Q: Let's start with the two sequences. The target is T6SS immunity protein Tdi1 C-terminal domain-containing protein, from Micromonosporaceae: MELTKTFTEEQYAAALASWSWLDLHGKTPRFTSLFGDVFLEAEDGTWWQLNTFEGELFQEWPDTATLAAVLNTEDGQDQFLLGGLAMAAFHRRRLRLGGDDIYAWAPPPIVTDSFSVDEIAVFGFVAVVSTAGQFHQQIRAGAWDHGHRDGSGPVDGEAGPYGV
The starting binder, a minibinder of 86 residues, is: NSFLELAAELVKVLKDDDSSSSSTITRAFKKAIKLAELLIEDAIDAIDDDDEEEKEEVRRKGKDVAYEMINFALLEDYLYRRRRRR

The predicted pose of the binder on its target:
């Protein structure tokens, strides 16, 4: 099963427009997980991941050789491409992706705290990723607008598909 | 036009669901998506039968617009509930 997709320059520009509050300058999108995470190559050869569920931009690998070594392993595919969930969506749920489509949780996990296979659906890449950027931008503004910043503020409940 | 009407209907459906549980939010979302699909087919029925390319474009674009509008309504409700939870 192919675990990555590539979209047109126009599709990436439209999808990433709502993520302009992150440092995307000098980083070129090269491929995307089936769940909408975007992997970008910086001018210095480092590789970055836009994690659309956490709303963060991570520097992941120092070069392409390291990226390839990681993503050619089952553990790397599960960690960065959600390989197990992709297999469940395709085989168990029988969800098929059109050329412009990705898998997305409906409703989004930030609202439900859930990454259930039963909530995976199929939507357009641009719609999903641009909406995620707007969500994270607004939630960060809303978290500050909750009246004060305390230690009990929103926590990243990392029991999802990316972490252990 | 018809997508603006879709947005209004989806917001109305989500507001009528006053539960905050994960399972209730999921049911409301699925109900809203189903309503959007019906409205898209209704808009397609208004298009001339011999223009299949236009019908398919309406389906594709309509699905993505529905996703965006439903998620905006969810975001507004989510932020509203967090403010009231003081």
Where do they meet?

A: On the target, the site combines a proline-rich loop (A106, P107, P108), the nearby I110 and V111, a strand at V122 to G124, and a helix running from A127 past I139. Acidic residues D100, D101, D118 and E119 lie around it. The binder uses helices 2 and 3. From helix 2, I25, T26 and F29 reach the proline loop and its surroundings; from helix 3, K63, D64, Y67, E68, N71, F72, L75, Y78 and L79 cover the strand and the long helix. The structures are computed models, and every result here is a forecast of how binding shifts, not a laboratory measurement.

Q: The first mutant is I47V. I47 sits in a binder loop and has no steady contact with the target. Does the I47V variant still hold onto the target as well as before?

A: Yes, just as well, according to the prediction, so the incumbent stays. V47 has no steady target contact either. A small trim between two greasy side chains away from the interface probably gives the target little to notice.

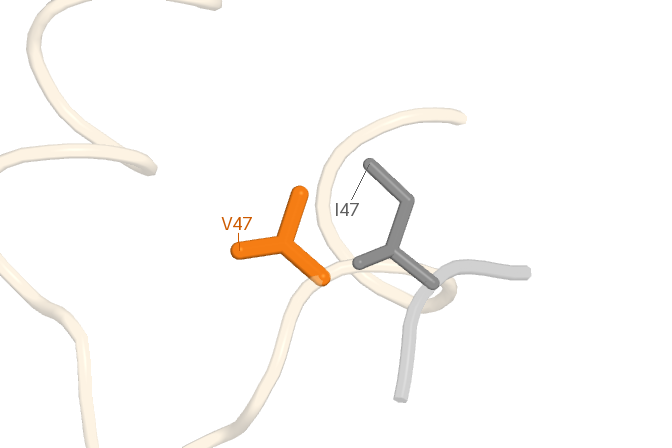
I47V, with the old side chain in gray and the new one in orange; no target residue is close enough to be drawn. These views use one predicted model apiece and draw its polar contacts as dashes; some don't hold up in repeat predictions, and the text doesn't count them.

Q: Next is N71S, on helix 3. N71 packs against the target's P108, T131 and F135. Is binding impaired by N71S?

A: Not at all; it's predicted to be enhanced, and by a large margin. N71S becomes the incumbent. S71 keeps only F135, while the binder's F72 picks up T131. A smaller polar side chain may simply fit better here, but the contact changes don't account for so large a gain.

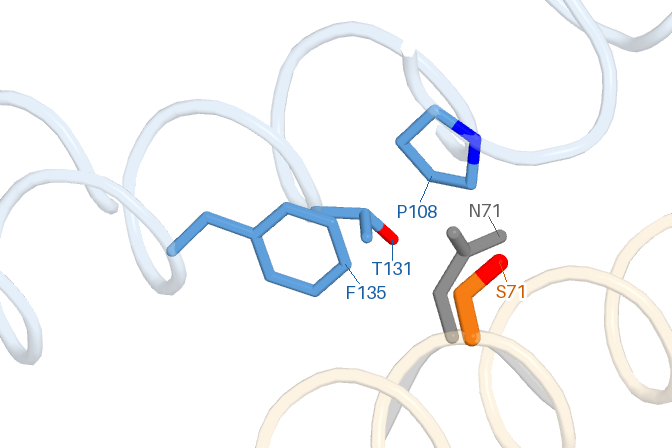
N71S, shown with target residues P108, T131 and F135.

Q: Now three changes on helix 3: D64R, L74I and L79I. D64's side chain hydrogen-bonds to the backbone of target G124 and the residue touches A127. L74 packs on V111, and L79 on Q138 and I139. In the computational model, does this trio tighten or loosen the complex with the target?

A: It loosens the complex, with a far worse prediction, and the incumbent stays. The model gives no trustworthy placement for the mutant, so there are no new contacts to read. D64R swaps a negative side chain for a longer, positive one, which may be the most disruptive change, but the trio can't be separated.

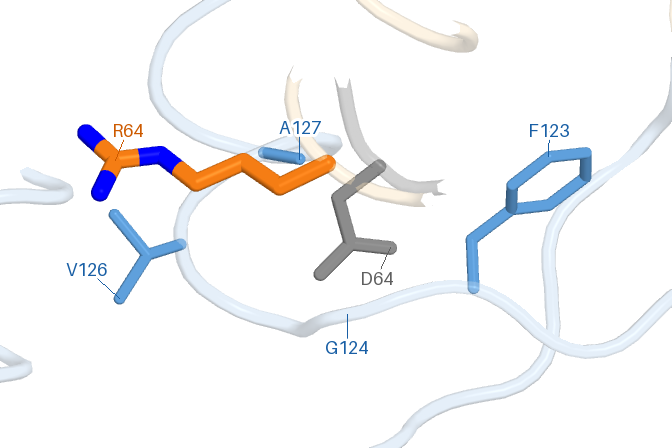
D64R, shown with target residues F123, G124, V126 and A127.

Q: Then F29Y, L75F and R86Q together. F29, on helix 2, packs on A106, P107 and P108. L75, on helix 3, covers F135, Q138 and I139. R86, in the tail loop, only grazes H146. Is this variant worse at binding than the running best?

A: No, it's predicted to be better, and it becomes the incumbent. Y29 keeps all three loop contacts, F75 keeps its old ones and adds I110, and Q86 has no steady contact. S71 now touches P108, though I25 loses P107 and V111, and F72 loses T131. The larger, aromatic F75 plausibly helps by covering more greasy surface, but the three changes share the credit.

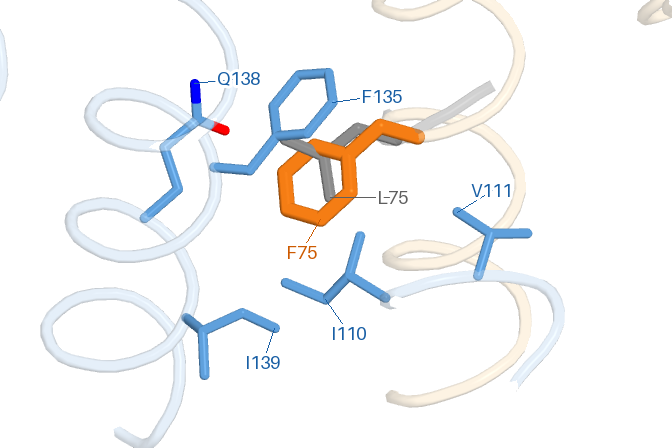
L75F, shown with target residues I110, V111, F135, Q138 and I139.

Q: Next, R60E, E68Y and L79H, all on helix 3. R60 comes near target D100, E68 packs on A127, and L79 lightly touches Q138 and I139. Does this variant still hold onto the target as well as before?

A: No, it's predicted to hold on far less well, so the incumbent remains. Again the modelled pose is too uncertain to give contacts. R60E would bring a negative charge towards the acidic D100, a likely handicap, but nothing here shows how much each change costs.

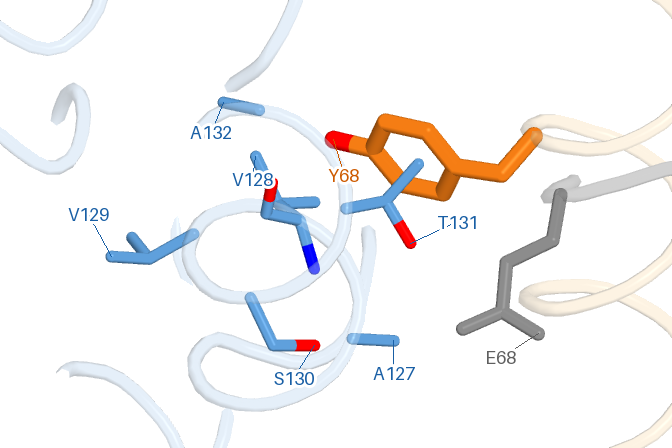
E68Y, shown with target residues A127, V128, V129, S130, T131 and A132.

Q: What about Y29K, K63R and E76K? Y29 packs on A106, P107 and P108. K63, on helix 3, hydrogen-bonds through its side chain to the backbone of V122 and packs on F123. E76, also on helix 3, just reaches Q138. Is binding impaired by these changes?

A: Yes, impaired, and severely, in the prediction. The incumbent stays. K29 and K76 have no steady target contact. R63 keeps F123 and gains a salt bridge with D101, but gives up the V122 bond. T26 also loses P107 and E119. Replacing an aromatic ring with a charged chain beside the prolines is a plausible cause, though not an isolated one.

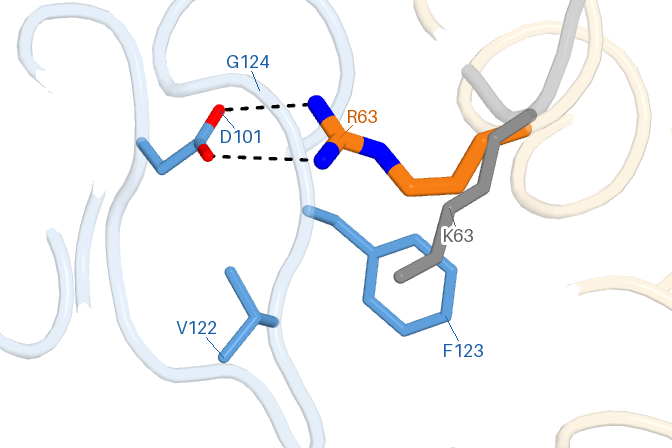
K63R, shown with target residues D101, V122, F123 and G124.

Q: Now Y67F, F75D and R83K, on helix 3. Y67 packs on F123, V128 and T131; F75 on I110, F135, Q138 and I139; R83 barely meets G142. In the computational model, does this set tighten or loosen the complex?

A: It loosens the complex, and the predicted drop is large. The incumbent is unchanged, and the mutant's contacts can't be read with confidence. F75D puts a negative charge where a greasy ring met I110, F135 and I139, so it is a natural suspect. The effect of Y67F alone stays unknown.

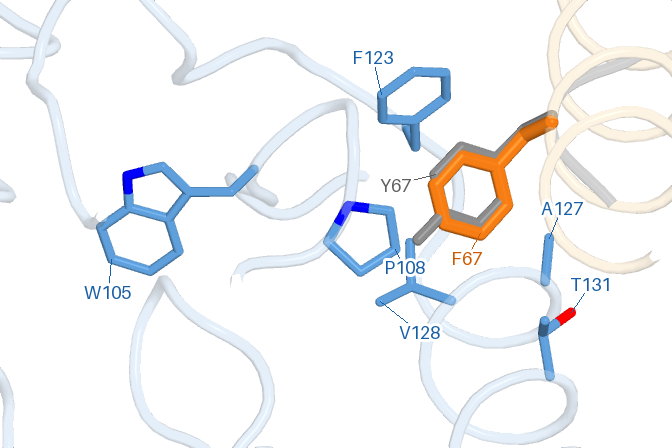
Y67F, shown with target residues W105, P108, F123, A127, V128 and T131.

Q: Next, E9K, I33M and K63L. E9, on helix 1, has no steady target contact. I33, on helix 2, packs on F123, and K63 has its V122 backbone bond and F123 contact. Is this variant worse at binding than the running best?

A: No, they're predicted to be comparable, and the incumbent stays. K9 still touches nothing steadily, M33 keeps F123, and L63 only brushes it. I25 gains P107, V111 and T112, while K30 loses a bond to the backbone of D118. Those gains may offset the lost bonds.

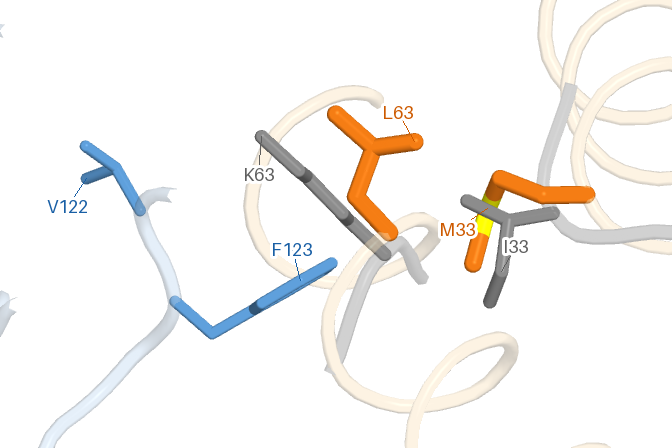
K63L and I33M, shown with target residues V122 and F123.

Q: Then Y29F, Y67T and R82F. Y29 packs on A106, P107 and P108; Y67 on F123, V128 and T131; R82, on helix 3, lightly touches I139. Does this mutant still hold onto the target as well as before?

A: No, it's expected to hold on far less well. The incumbent carries on, and the mutant has no reliable modelled pose. Y67T removes a large aromatic side chain from a broad contact patch, which may matter most, since F29 was already present in the starting design. That remains an inference.

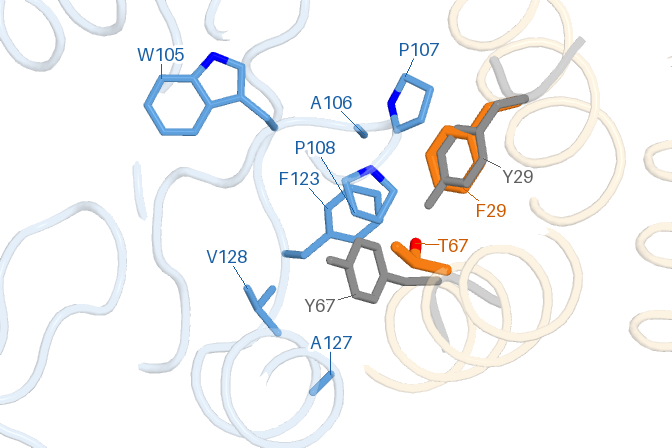
Y67T and Y29F, with the variant laid onto the earlier design's pose, shown with target residues W105, A106, P107, P108, F123, A127 and V128.

Q: A single change now: T26D, on helix 2. T26 packs on P107 and E119 and hydrogen-bonds to E119. Is binding impaired by T26D?

A: Yes, impaired, in the prediction, and the incumbent stays. D26 sits close to E119, and two negative charges should repel, where T26 had formed a hydrogen bond. I25 gains V111, but K30 loses its bond to the backbone of D118.

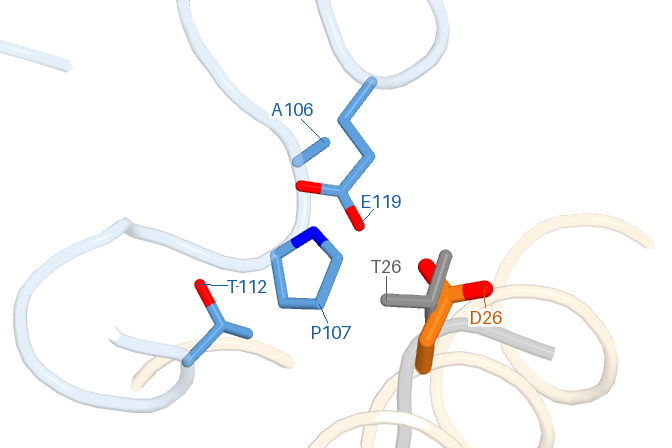
T26D, shown with target residues A106, P107, T112 and E119.

Q: Another single change: E68W, on helix 3, where E68 packs on A127. In the computational model, does E68W tighten or loosen the complex with the target?

A: It loosens the complex, so the incumbent holds. W68 touches T131 and hydrogen-bonds to Q134, but the A127 contact is gone. The much bulkier side chain may fit poorly beside this part of the helix, so new contacts don't guarantee a better prediction.

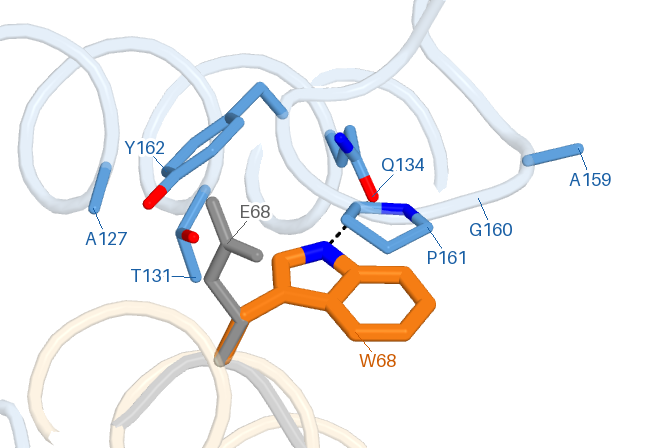
E68W, shown with target residues A127, T131, Q134, A159, G160, P161 and Y162.

Q: Next, R60K, E68M and Y78D, all on helix 3. R60 comes near D100, E68 packs on A127, and Y78 packs on V111. Is this variant worse at binding than the running best?

A: Yes, far worse in the prediction, and the incumbent stays. Yet the contacts look much the same: K60 lies near D100 and D101, M68 keeps A127, and D78 still meets V111. A charged side chain against greasy V111 is a poor match, which makes Y78D a suspect, not a proven cause.

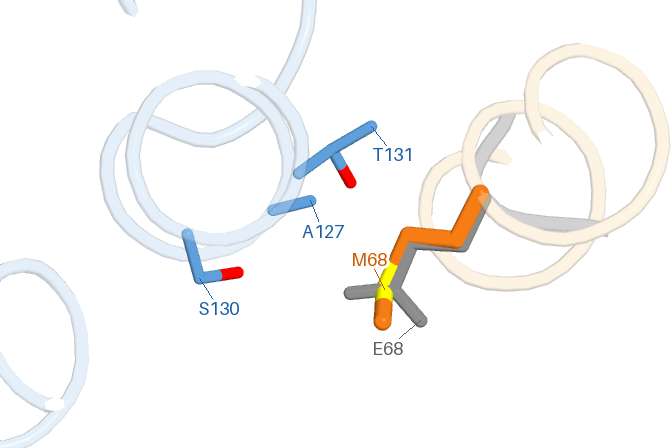
E68M, shown with target residues A127, S130 and T131.

Q: Now Y29F and Y67T with R83M. Y29 packs on A106, P107 and P108, Y67 on F123, V128 and T131, and R83 barely meets G142. Does this variant still hold onto the target as well as before?

A: No, the model expects it to hold on far less well. The incumbent stays, and no dependable pose emerges. Y29F and Y67T also appeared together in the earlier mutant with R82F, with a similar result. Losing the aromatic ring at 67 fits both, but neither trial tests it alone.

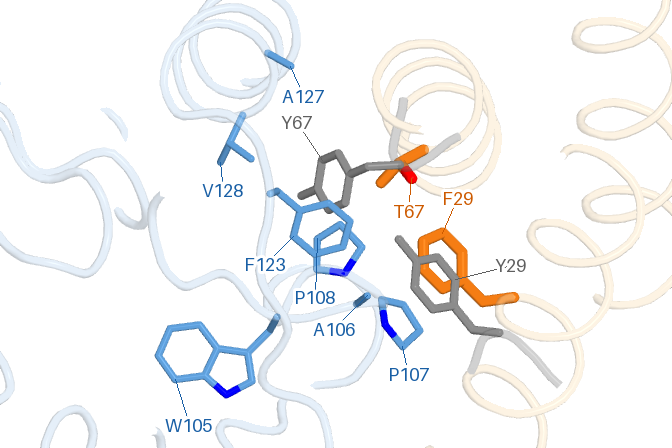
Y67T and Y29F, shown with target residues W105, A106, P107, P108, F123, A127 and V128.

Q: Next, F72Q and Y78F on helix 3. F72 packs on Q134 and F135, and Y78 on V111. Is binding impaired by this pair?

A: Not at all; it's predicted to be enhanced, and the pair becomes the incumbent. Q72 lightly touches Q134, F135 and Q138, while F78 keeps V111. Dropping the tyrosine's hydroxyl could suit greasy V111, but the two changes aren't separated.

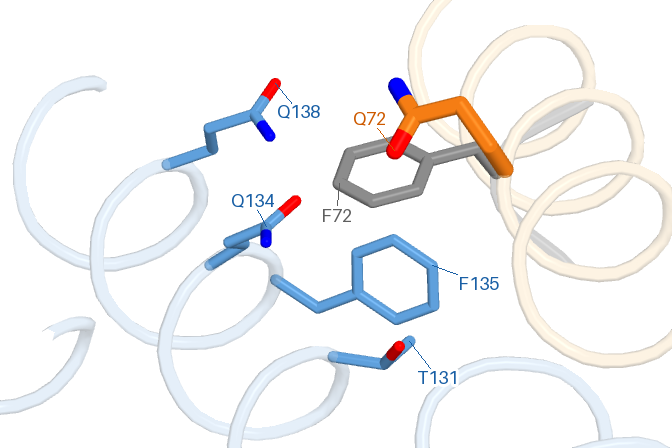
F72Q, shown with target residues T131, Q134, F135 and Q138.

Q: K63L comes back, now alone. K63 bonds to the backbone of V122 and packs on F123. In the computational model, does K63L tighten or loosen the complex with the target?

A: Neither; predicted binding is about unchanged, and the incumbent stays. L63 keeps F123 but loses the V122 bond, while R60 forms a salt bridge with D101. That new charge pairing may compensate.

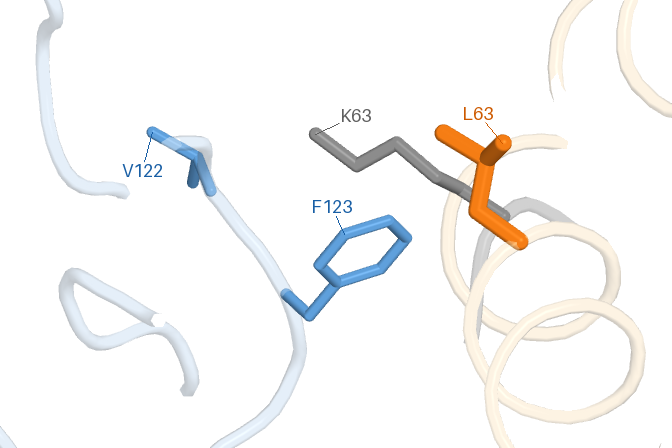
K63L, shown with target residues V122 and F123.

Q: What if K63L is joined by D64N? K63 has the contacts just described, and D64 bonds to the backbone of G124 and packs on A127. Is this variant worse at binding than the running best?

A: No, they're comparable in the prediction, so the incumbent stays. L63 keeps F123, and N64 keeps both of D64's contacts. R60 now pairs with D100. Asparagine is close to aspartate in size and can still hydrogen-bond, which probably explains why the G124 link survives.

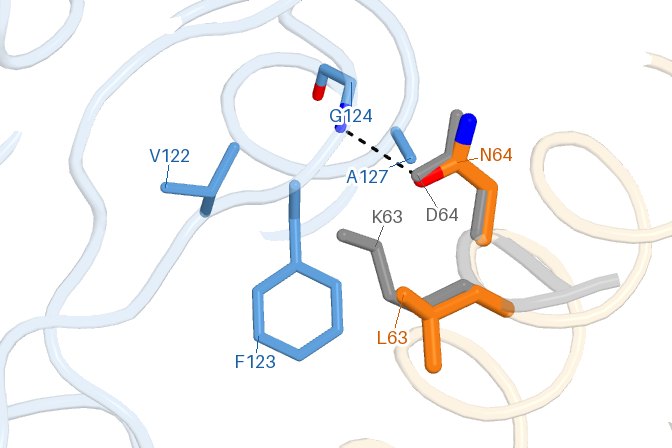
D64N and K63L, shown with target residues V122, F123, G124 and A127.

Q: Now D64N with K12A and S20P. K12, on helix 1, and S20, in a loop, have no steady target contact; D64 has its G124 bond and A127 contact. Does this variant still hold onto the target as well as before?

A: Yes, and even better, by prediction, so it becomes the incumbent. A12 and P20 remain off the target, N64 keeps both contacts, and I25 gains V111. Removing D64's negative charge near acidic target residues might help, but the contacts don't settle which change matters.

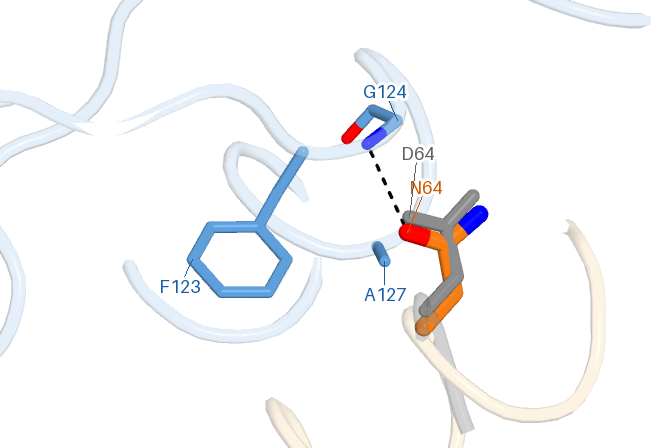
D64N, shown with target residues F123, G124 and A127.

Q: And I33M with K63L? I33 lightly touches F123, while K63 now has a salt bridge with D101 and packs on F123. Is binding impaired by this pair?

A: No, it's preserved in the prediction, and the incumbent stays. M33 packs on F123, L63 only grazes it, and R60 takes up a salt bridge with D101. One positive residue may be standing in for another.

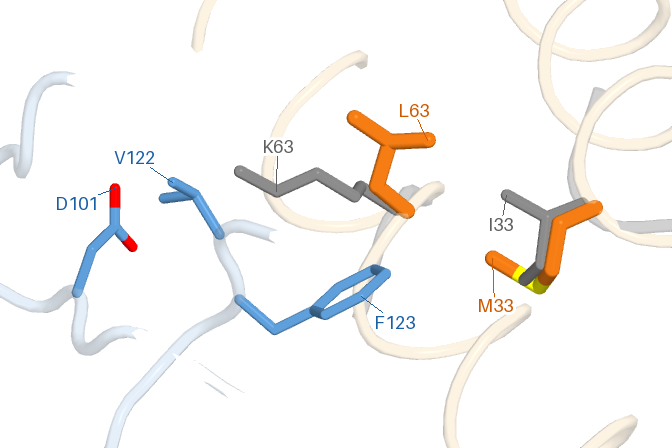
K63L and I33M, shown with target residues D101, V122 and F123.

Q: So which design finishes as the overall best?

A: The mutant that brought in K12A, S20P and D64N, on top of the earlier accepted changes. It is predicted to bind far better than the starting design, with a confidently modelled interface. Its sequence is: NSFLELAAELVAVLKDDDSPSSSTITRAYKKAIKLAELLIEDAIDAIDDDDEEEKEEVRRKGKNVAYEMISQALFEDFLYRRRRRQ

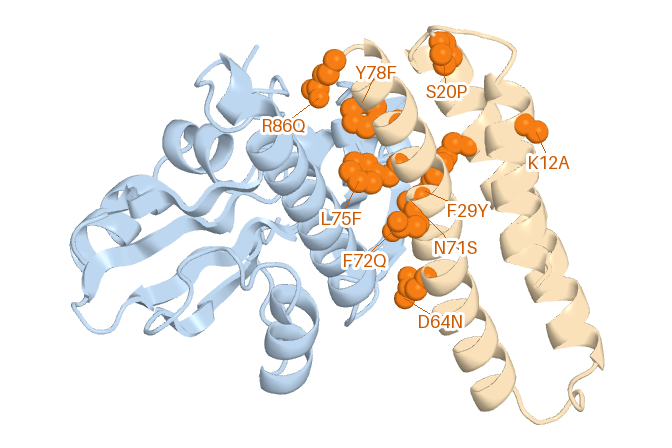
The whole final complex, with the target in pale blue, the binder in pale orange, and side chains that differ from the start as orange spheres.

Q: What does this target want from a binder?

A: The predictions favor an aromatic residue at 29 against the proline loop and at 75 against I110, F135 and I139; charged replacements there appear only in failing combinations. An aromatic at 67, facing F123, V128 and T131, also looks worth keeping, though it was never varied alone. Position 78 seems to want a greasy ring against V111, with the same caution.

Small and polar works at 71, the clearest single gain. At 26, threonine suits E119 better than aspartate does. At 68, glutamate beats tryptophan beside A127. At 64, asparagine keeps the G124 backbone bond, and arginine is best avoided, though it was only tried in company. Position 63 is forgiving: lysine and leucine are predicted to do about equally well, with R60 able to pair with D100 or D101. The broad lesson is to offer rings to the greasy patches, keep negative charge away from the target's acids, and not judge a change by its number of contacts alone.